Engineer: The target is the response regulator protein TodT.

Target sequence: MDEVSETGKIYLVDDDPELLVALGRLLRSAGHVTEGYVSAQAFLDKHDPEEPGCAILDLEMPGMDGVELYHALRKESSSRQVIYLTGHGSIVVCADAMKEGAVDFLTKPVCAEKLFAAVNEALKRDKILRWNGQHEREMQERLESLTPRENQVLELVVSGQLNKQIAAELNISEKTTKVHRGRMMEKLKVRTIADLVREVTDYRNKMGLPPDARSENVQ

Starting minibinder: SLGVSFEELRAFALSGSPEAKEVFRIFEEAVDEARAKVVEANDKVLKKYPPKSPKDLKKAAELLTKNADEFYAALIKIFDDFNDRAARKILQ

Folding the sequences together gives this model.
């Protein structure tokens, strides 16, 4: 009853303007917003990589082709979900062209049911990946908000030290240590030390950082 | 490619012959089956890990990425099978 079709913004890149019009009308009939581009370069010049949505890229286009466009999108660090659209003649090169990334694929002439299914899956995936990326950026911002003293306490907590050990290491009282720990946990929006350690460790692993300062210092 | 040139494969693909239509039918069925598998796998992920908490959101994102990688690998094999099947038809 509360099921809503996944709708969103669809970028259409194909050098055939009549196809762009037809696909745009079909996708808008399903509730999507569309933007059509007759060349890969026109799309690259105007698109906002931070805007949600997926792209349908013709595989064979004059100038920059769909594979080259895909690589340009990845160089911008975009996680934009891509669906290749290909004619029968270009299928023979698709295996080589697709070695570079995870995409979906549709053949011409376009079947509406397959188009809608592919777009719905791409938009669902885009939403989840963007939400997760936003959560990770929020963690980064919280970590950046810590004072130098709060960061020192965080590192010692993550390395497994107790409040007494932390107080001795930093040459402060246990009471002061608890104050810094409390403020740090509030800024990081964690309620337990176990959650703190898990979330900080998970963030650092995702970012390719060492799990704690002691690991880094031992090297 | 069994020694069949890209130009020969492309001409076959564009021919509209009964042989080409059969090769395309098999290809389309394989793609449809692979897509149905990834859709089902993703639906299971989102039912098990609805994006309501940071832990579930992270797990869902990881598993959706894994499922997409498996689908991509399947597509590469399907494209290679298309070219191989087309080459065998050309050589007959």

All structures and binding effects here are computed rather than measured, so they may be mistaken.

The first trial changes the binder's F to L at position 27, E to V at 28 and L to P at 75. F27 rests on target I91 and F105, E28 bonds with target T107 and K114, and L75 grazes target M98, V103 and F105. What is the predicted binding consequence?

Analyst: None. L27 keeps only target I91, V28 rests against T107, and P75 has no steady contact. These losses seem tolerable together, and the start remains the parent sequence.

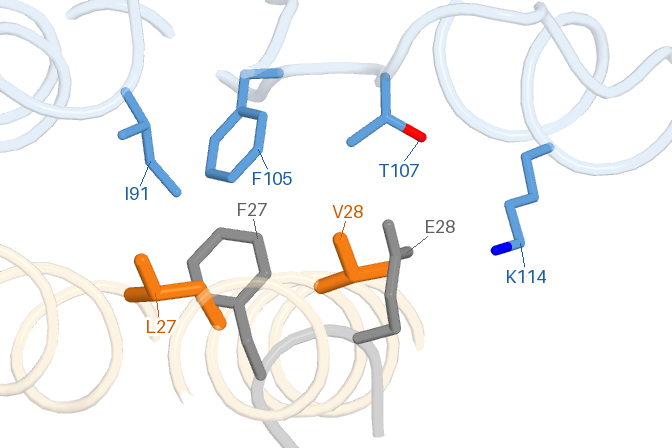
F to L at 27 and E to V at 28, with old side chains gray, new ones orange, and target I91, F105, T107 and K114 blue. In every panel, a dashed line is a polar contact in that particular model; the text goes by what most predictions agree on, which may be fewer bonds.

Engineer: Next come F to A at position 24 and D to K at 69. F24 lies against target H88 and I91, while D69 brushes target A102. Is the binder likely to be stickier?

Analyst: No, it is predicted to be unchanged, so neither mutation stays. A24 hardly reaches target H88, but binder E28 gains a hydrogen bond to that histidine, which may compensate.

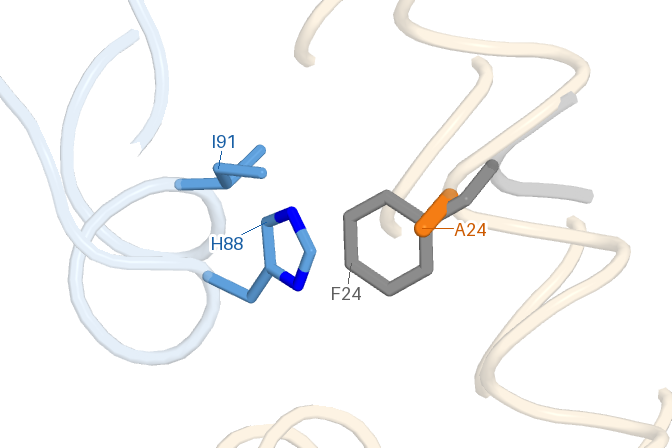
F to A at 24, beside target H88 and I91.

Engineer: Take N to L at position 42 and P to E at 54. N42 hydrogen-bonds to target E121, and P54 touches target H135. Does this strengthen binding?

Analyst: No, predicted binding stays about the same, and the parent sequence stands. L42 trades the hydrogen bond for packing against target E121 and K124. E54 keeps target H135 but approaches the similarly charged E199.

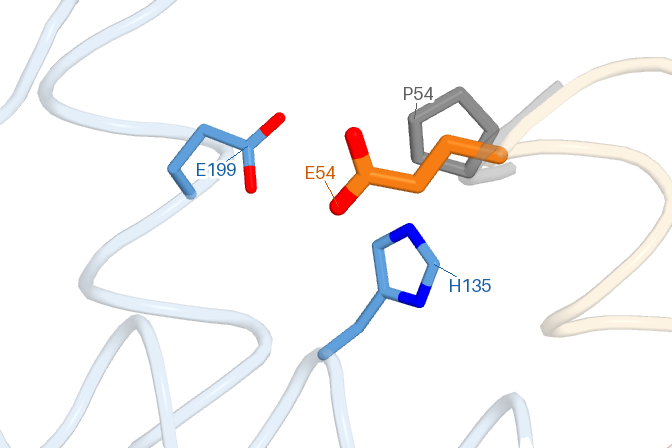
P to E at 54, with target H135 and E199.

Engineer: Now V to Y at position 38, F to W at 71 and Y to R at 72. V38 has no stable contact, F71 meets target D104, and Y72 hydrogen-bonds to the target backbone from M98 to G101. What is the prediction?

Analyst: Improvement. All three enter the parent sequence. W71 keeps target D104 and hydrogen-bonds to the backbone of V103, plausibly through the ring NH that phenylalanine lacks. Y38 skims target V103 and R125, while R72 touches target M98 and G101 without tyrosine's hydrogen bonds. No single mutation can take the credit.

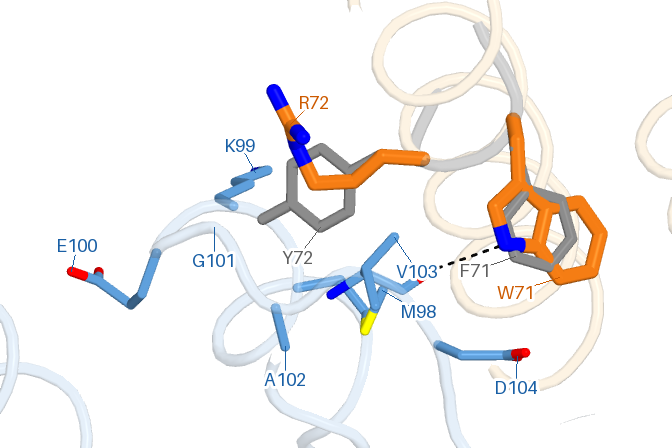
Y to R at 72 and F to W at 71, along target M98 through D104.

Engineer: Consider D to N at position 32, L to P at 64 and F to I at 79. D32 forms a salt bridge with target K114, L64 touches target I128, and F79 sits among target I91, C94, A95, M98 and F105. Is this likely stickier?

Analyst: No, it is predicted to be far less sticky and is dropped. N32 hydrogen-bonds to target K114, I79 loses target M98, and P64 leaves target I128, as do binder P51 and L57. Proline may distort the binder's third helix, though its effect is not isolated.

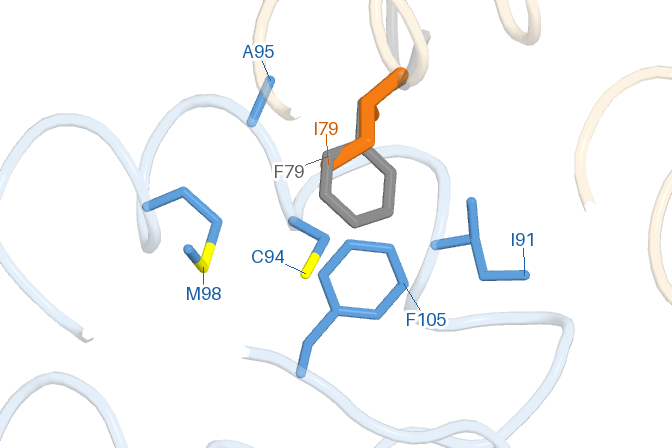
F to I at 79, among target I91, C94, A95, M98 and F105.

Engineer: At that same salt bridge and hydrophobic patch, do D to L at position 32 and F to W at 79 strengthen binding?

Analyst: No, modelled binding gets weaker, so both are discarded. L32 loses target K114, while W79 touches the same residues as phenylalanine. The lost charge pair or the larger ring could be responsible.

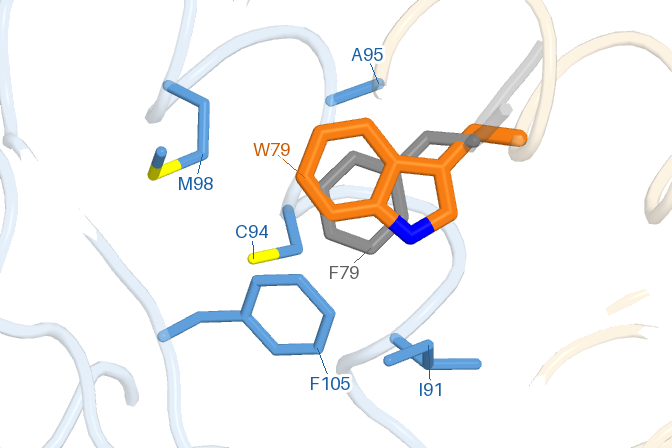
F to W at 79, facing target I91, C94, A95, M98 and F105.

Engineer: Next are A to S at position 13, P to H at 54 and K to N at 58. A13 grazes target H88 and V92, P54 meets target H135, and K58 brushes target N132 and D202. A verdict on the expected effect?

Analyst: None. H54 hydrogen-bonds to target H135 and N58 to target K206, while S13 stays marginal. Such bonds may merely replace bonds to water. The parent sequence stands.

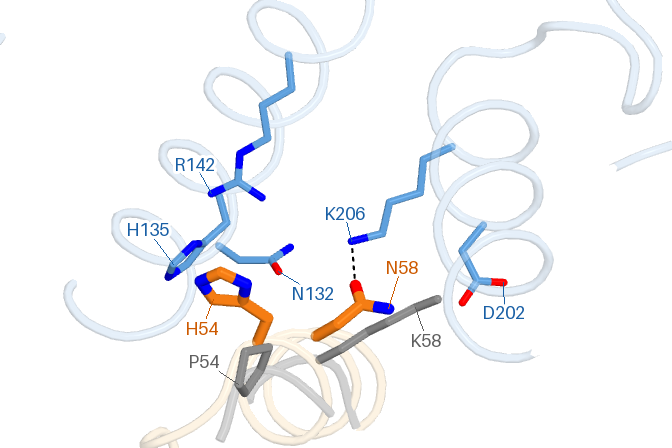
K to N at 58 and P to H at 54, near target N132, H135, D202 and K206.

Engineer: What about D to V at position 32 and A to S at 61? D32 pairs with target K114, and A61 rests on target N132. Is a stickier binder likely?

Analyst: No, predicted binding is about level, and neither is kept. S61 adds a hydrogen bond to target N132, and V32 loses the salt bridge. That bridge seems dispensable, which casts suspicion on W79 earlier, unless serine compensates here.

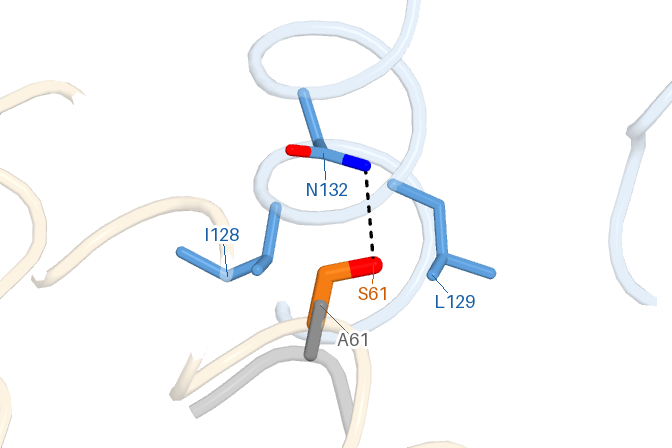
A to S at 61, beside target I128, L129 and N132.

Engineer: Take V to F at position 31, R to I at 72 and N to L at 83. V31 touches target F105, R72 meets target M98 and G101, and N83 hydrogen-bonds to the backbone of target V92. Does binding strengthen?

Analyst: No, it weakens in the prediction, so the parent sequence stays. F31 keeps target F105, I72 shifts to target V103, and L83 touches target V92 without the hydrogen bond. Losing that bond or crowding position 31 might explain it.

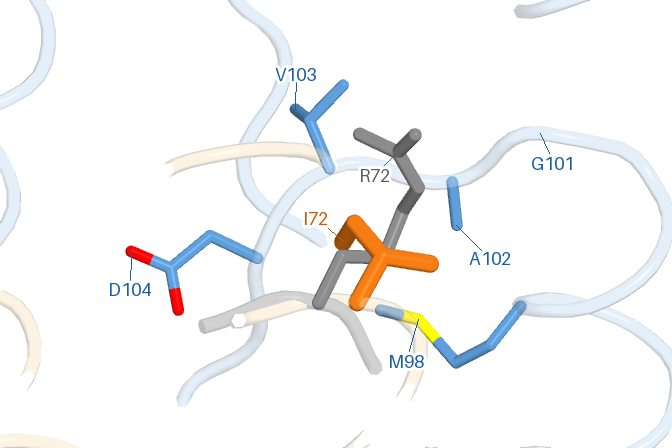
R to I at 72, near target M98, G101 and V103.

Engineer: Now F to M at position 27 and F to Y at 82. Both rings touch target I91, and F27 also reaches target F105. What is the computed consequence?

Analyst: None. Both replacements keep target I91, although M27 loses F105, so position 27 seems not to need a ring. Neither is carried forward.

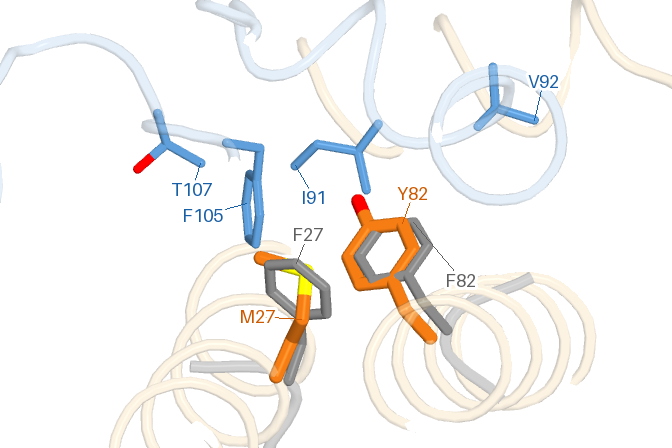
F to M at 27 and F to Y at 82, with target I91, V92, F105 and T107.

Engineer: Pair D to N at position 43 with R to I at 72. D43 bridges to target K124 near the like-charged E121, and R72 touches target M98 and G101. Likely stickier?

Analyst: No, binding is expected to be unchanged, and neither stays. N43 only grazes target K124, giving up attraction and repulsion alike, while I72 meets target M98 and V103. This suggests the earlier decline involving I72 owed more to position 31 or 83.

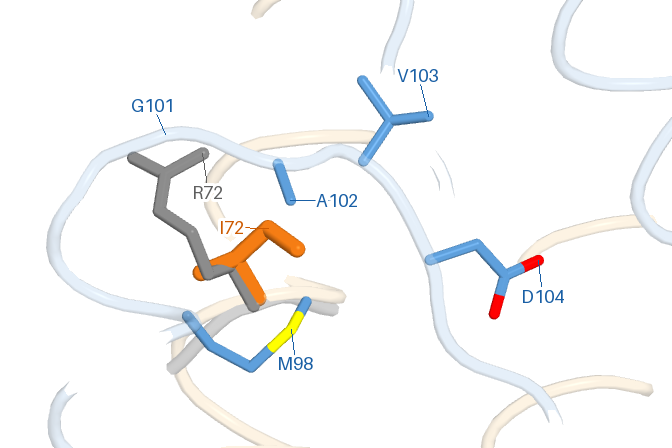
R to I at 72, alongside target M98 and G101 through D104.

Engineer: Consider L to F at position 14, L to A at 64 and F to Q at 82. L14 contacts target H88 and G89, L64 target I128, and F82 target I91. Do these strengthen binding?

Analyst: No, computed binding gets weaker, and they are dropped. F14 has no lasting contact, A64 leaves target I128 while its backbone bonds to R125, and Q82 scarcely reaches target I91. Lost hydrophobic packing at any of these sites could be the cause.

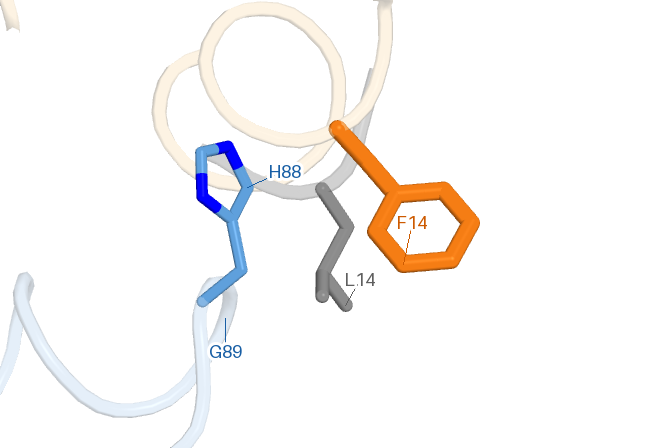
L to F at 14, by target H88 and G89.

Engineer: Next is F to L at both positions 27 and 79. F27 touches target I91 and F105, and F79 touches those plus C94, A95 and M98. Your prediction?

Analyst: Improvement. Both join the parent sequence. L27 only brushes target I91, and L79 keeps the patch except M98, whose backbone now hydrogen-bonds to binder R72. Leucine may let the helices settle better, but contacts alone don't explain the gain, since I79 had the same partners.

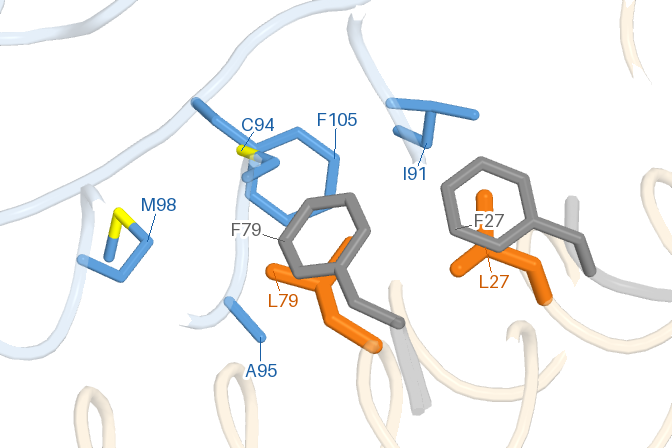
F to L at 79 and 27, against target I91, C94, A95, M98 and F105.

Engineer: Now F to R at position 6 and W to F at 71. F6 covers target V92 and V93, and W71 touches target V103 and D104, bonding to the V103 backbone. Is this likely stickier?

Analyst: No, modelled binding holds about steady, and neither is adopted. R6 keeps target V93 and forms a salt bridge with D96, while F71 retains only target D104. A gain may offset a loss, or both may matter little.

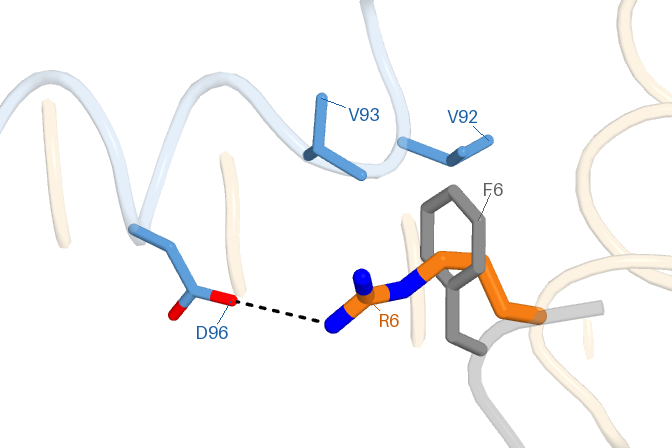
F to R at 6, near target V92, V93 and D96.

Engineer: Take E to W at position 28, P to T at 54 and A to Q at 61. E28 grazes target K114, P54 meets target H135, and A61 meets target N132. Does this strengthen binding?

Analyst: No, predicted binding weakens, so the parent sequence stands. W28 reaches target F105 and T107, T54 keeps target H135, and Q61 adds target I128, L129 and a hydrogen bond to N132. These richer contacts do not explain the decline.

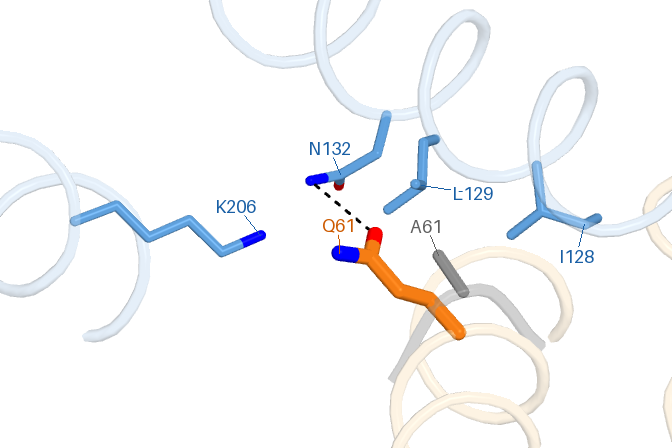
A to Q at 61, with target I128, L129, N132 and K206.

Engineer: Consider A to I at position 60 and L to F at 79. A60 skims target I128, and L79 sits against target I91, C94, A95 and F105. What is predicted?

Analyst: Decline. It is a large one, and neither is kept. I60 presses on target I128 while binder L57 loses it, suggesting displacement. F79 regains target M98, but also undoes part of a favorable pair, so either mutation could contribute.

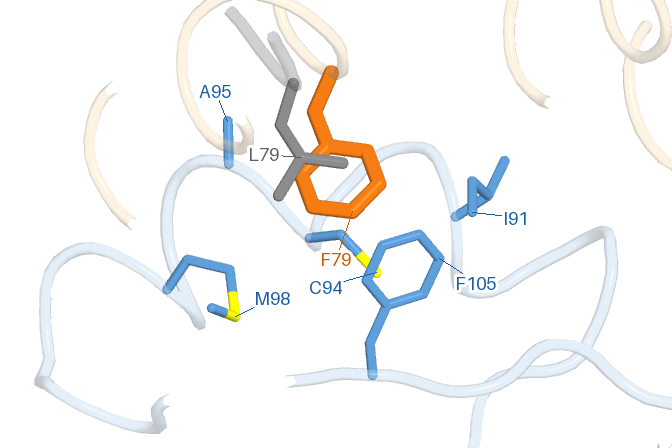
L to F at 79, amid target I91, C94, A95, M98 and F105.

Engineer: Which design is best overall?

Analyst: The one carrying L27, Y38, W71, R72 and L79. It is predicted to bind far better than the start, with a confidently modelled interface.

Final sequence: SLGVSFEELRAFALSGSPEAKEVFRILEEAVDEARAKYVEANDKVLKKYPPKSPKDLKKAAELLTKNADEWRAALIKILDDFNDRAARKILQ

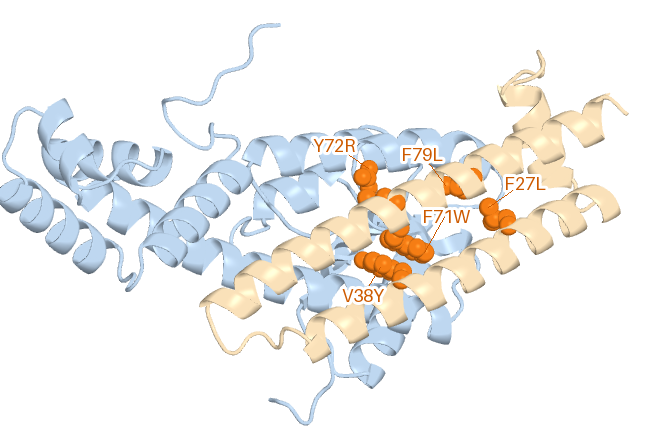
The final complex, with the target pale blue, the binder pale orange and side chains that differ from the start as orange spheres.

Engineer: What does this target want from a binder?

Analyst: The predictions favor hydrophobic cover of two areas. At target I91, C94, A95 and F105, they favor leucine at binder position 79, paired with leucine at 27, and an aromatic ring at 82. Around target I128, they favor keeping binder L46, P51, L57 and L64, with small residues at 60 and 61.

The favored design also hydrogen-bonds to the target backbone, through binder R10 to G89, W71 to V103, R72 to M98 and A102, and N83 to V92, although positions 71 and 72 tolerate alternatives. Extra polar bonds from binder positions 54, 58 and 61 bring no predicted gain.

The things to avoid are proline or alanine at binder position 64, tryptophan or isoleucine at 79, added bulk at 60 or 61, and losing the packing at 14 and 82 or the hydrogen bond at 83. Each warning is an inference from combined mutations, but together they suggest that fit matters more than added contact.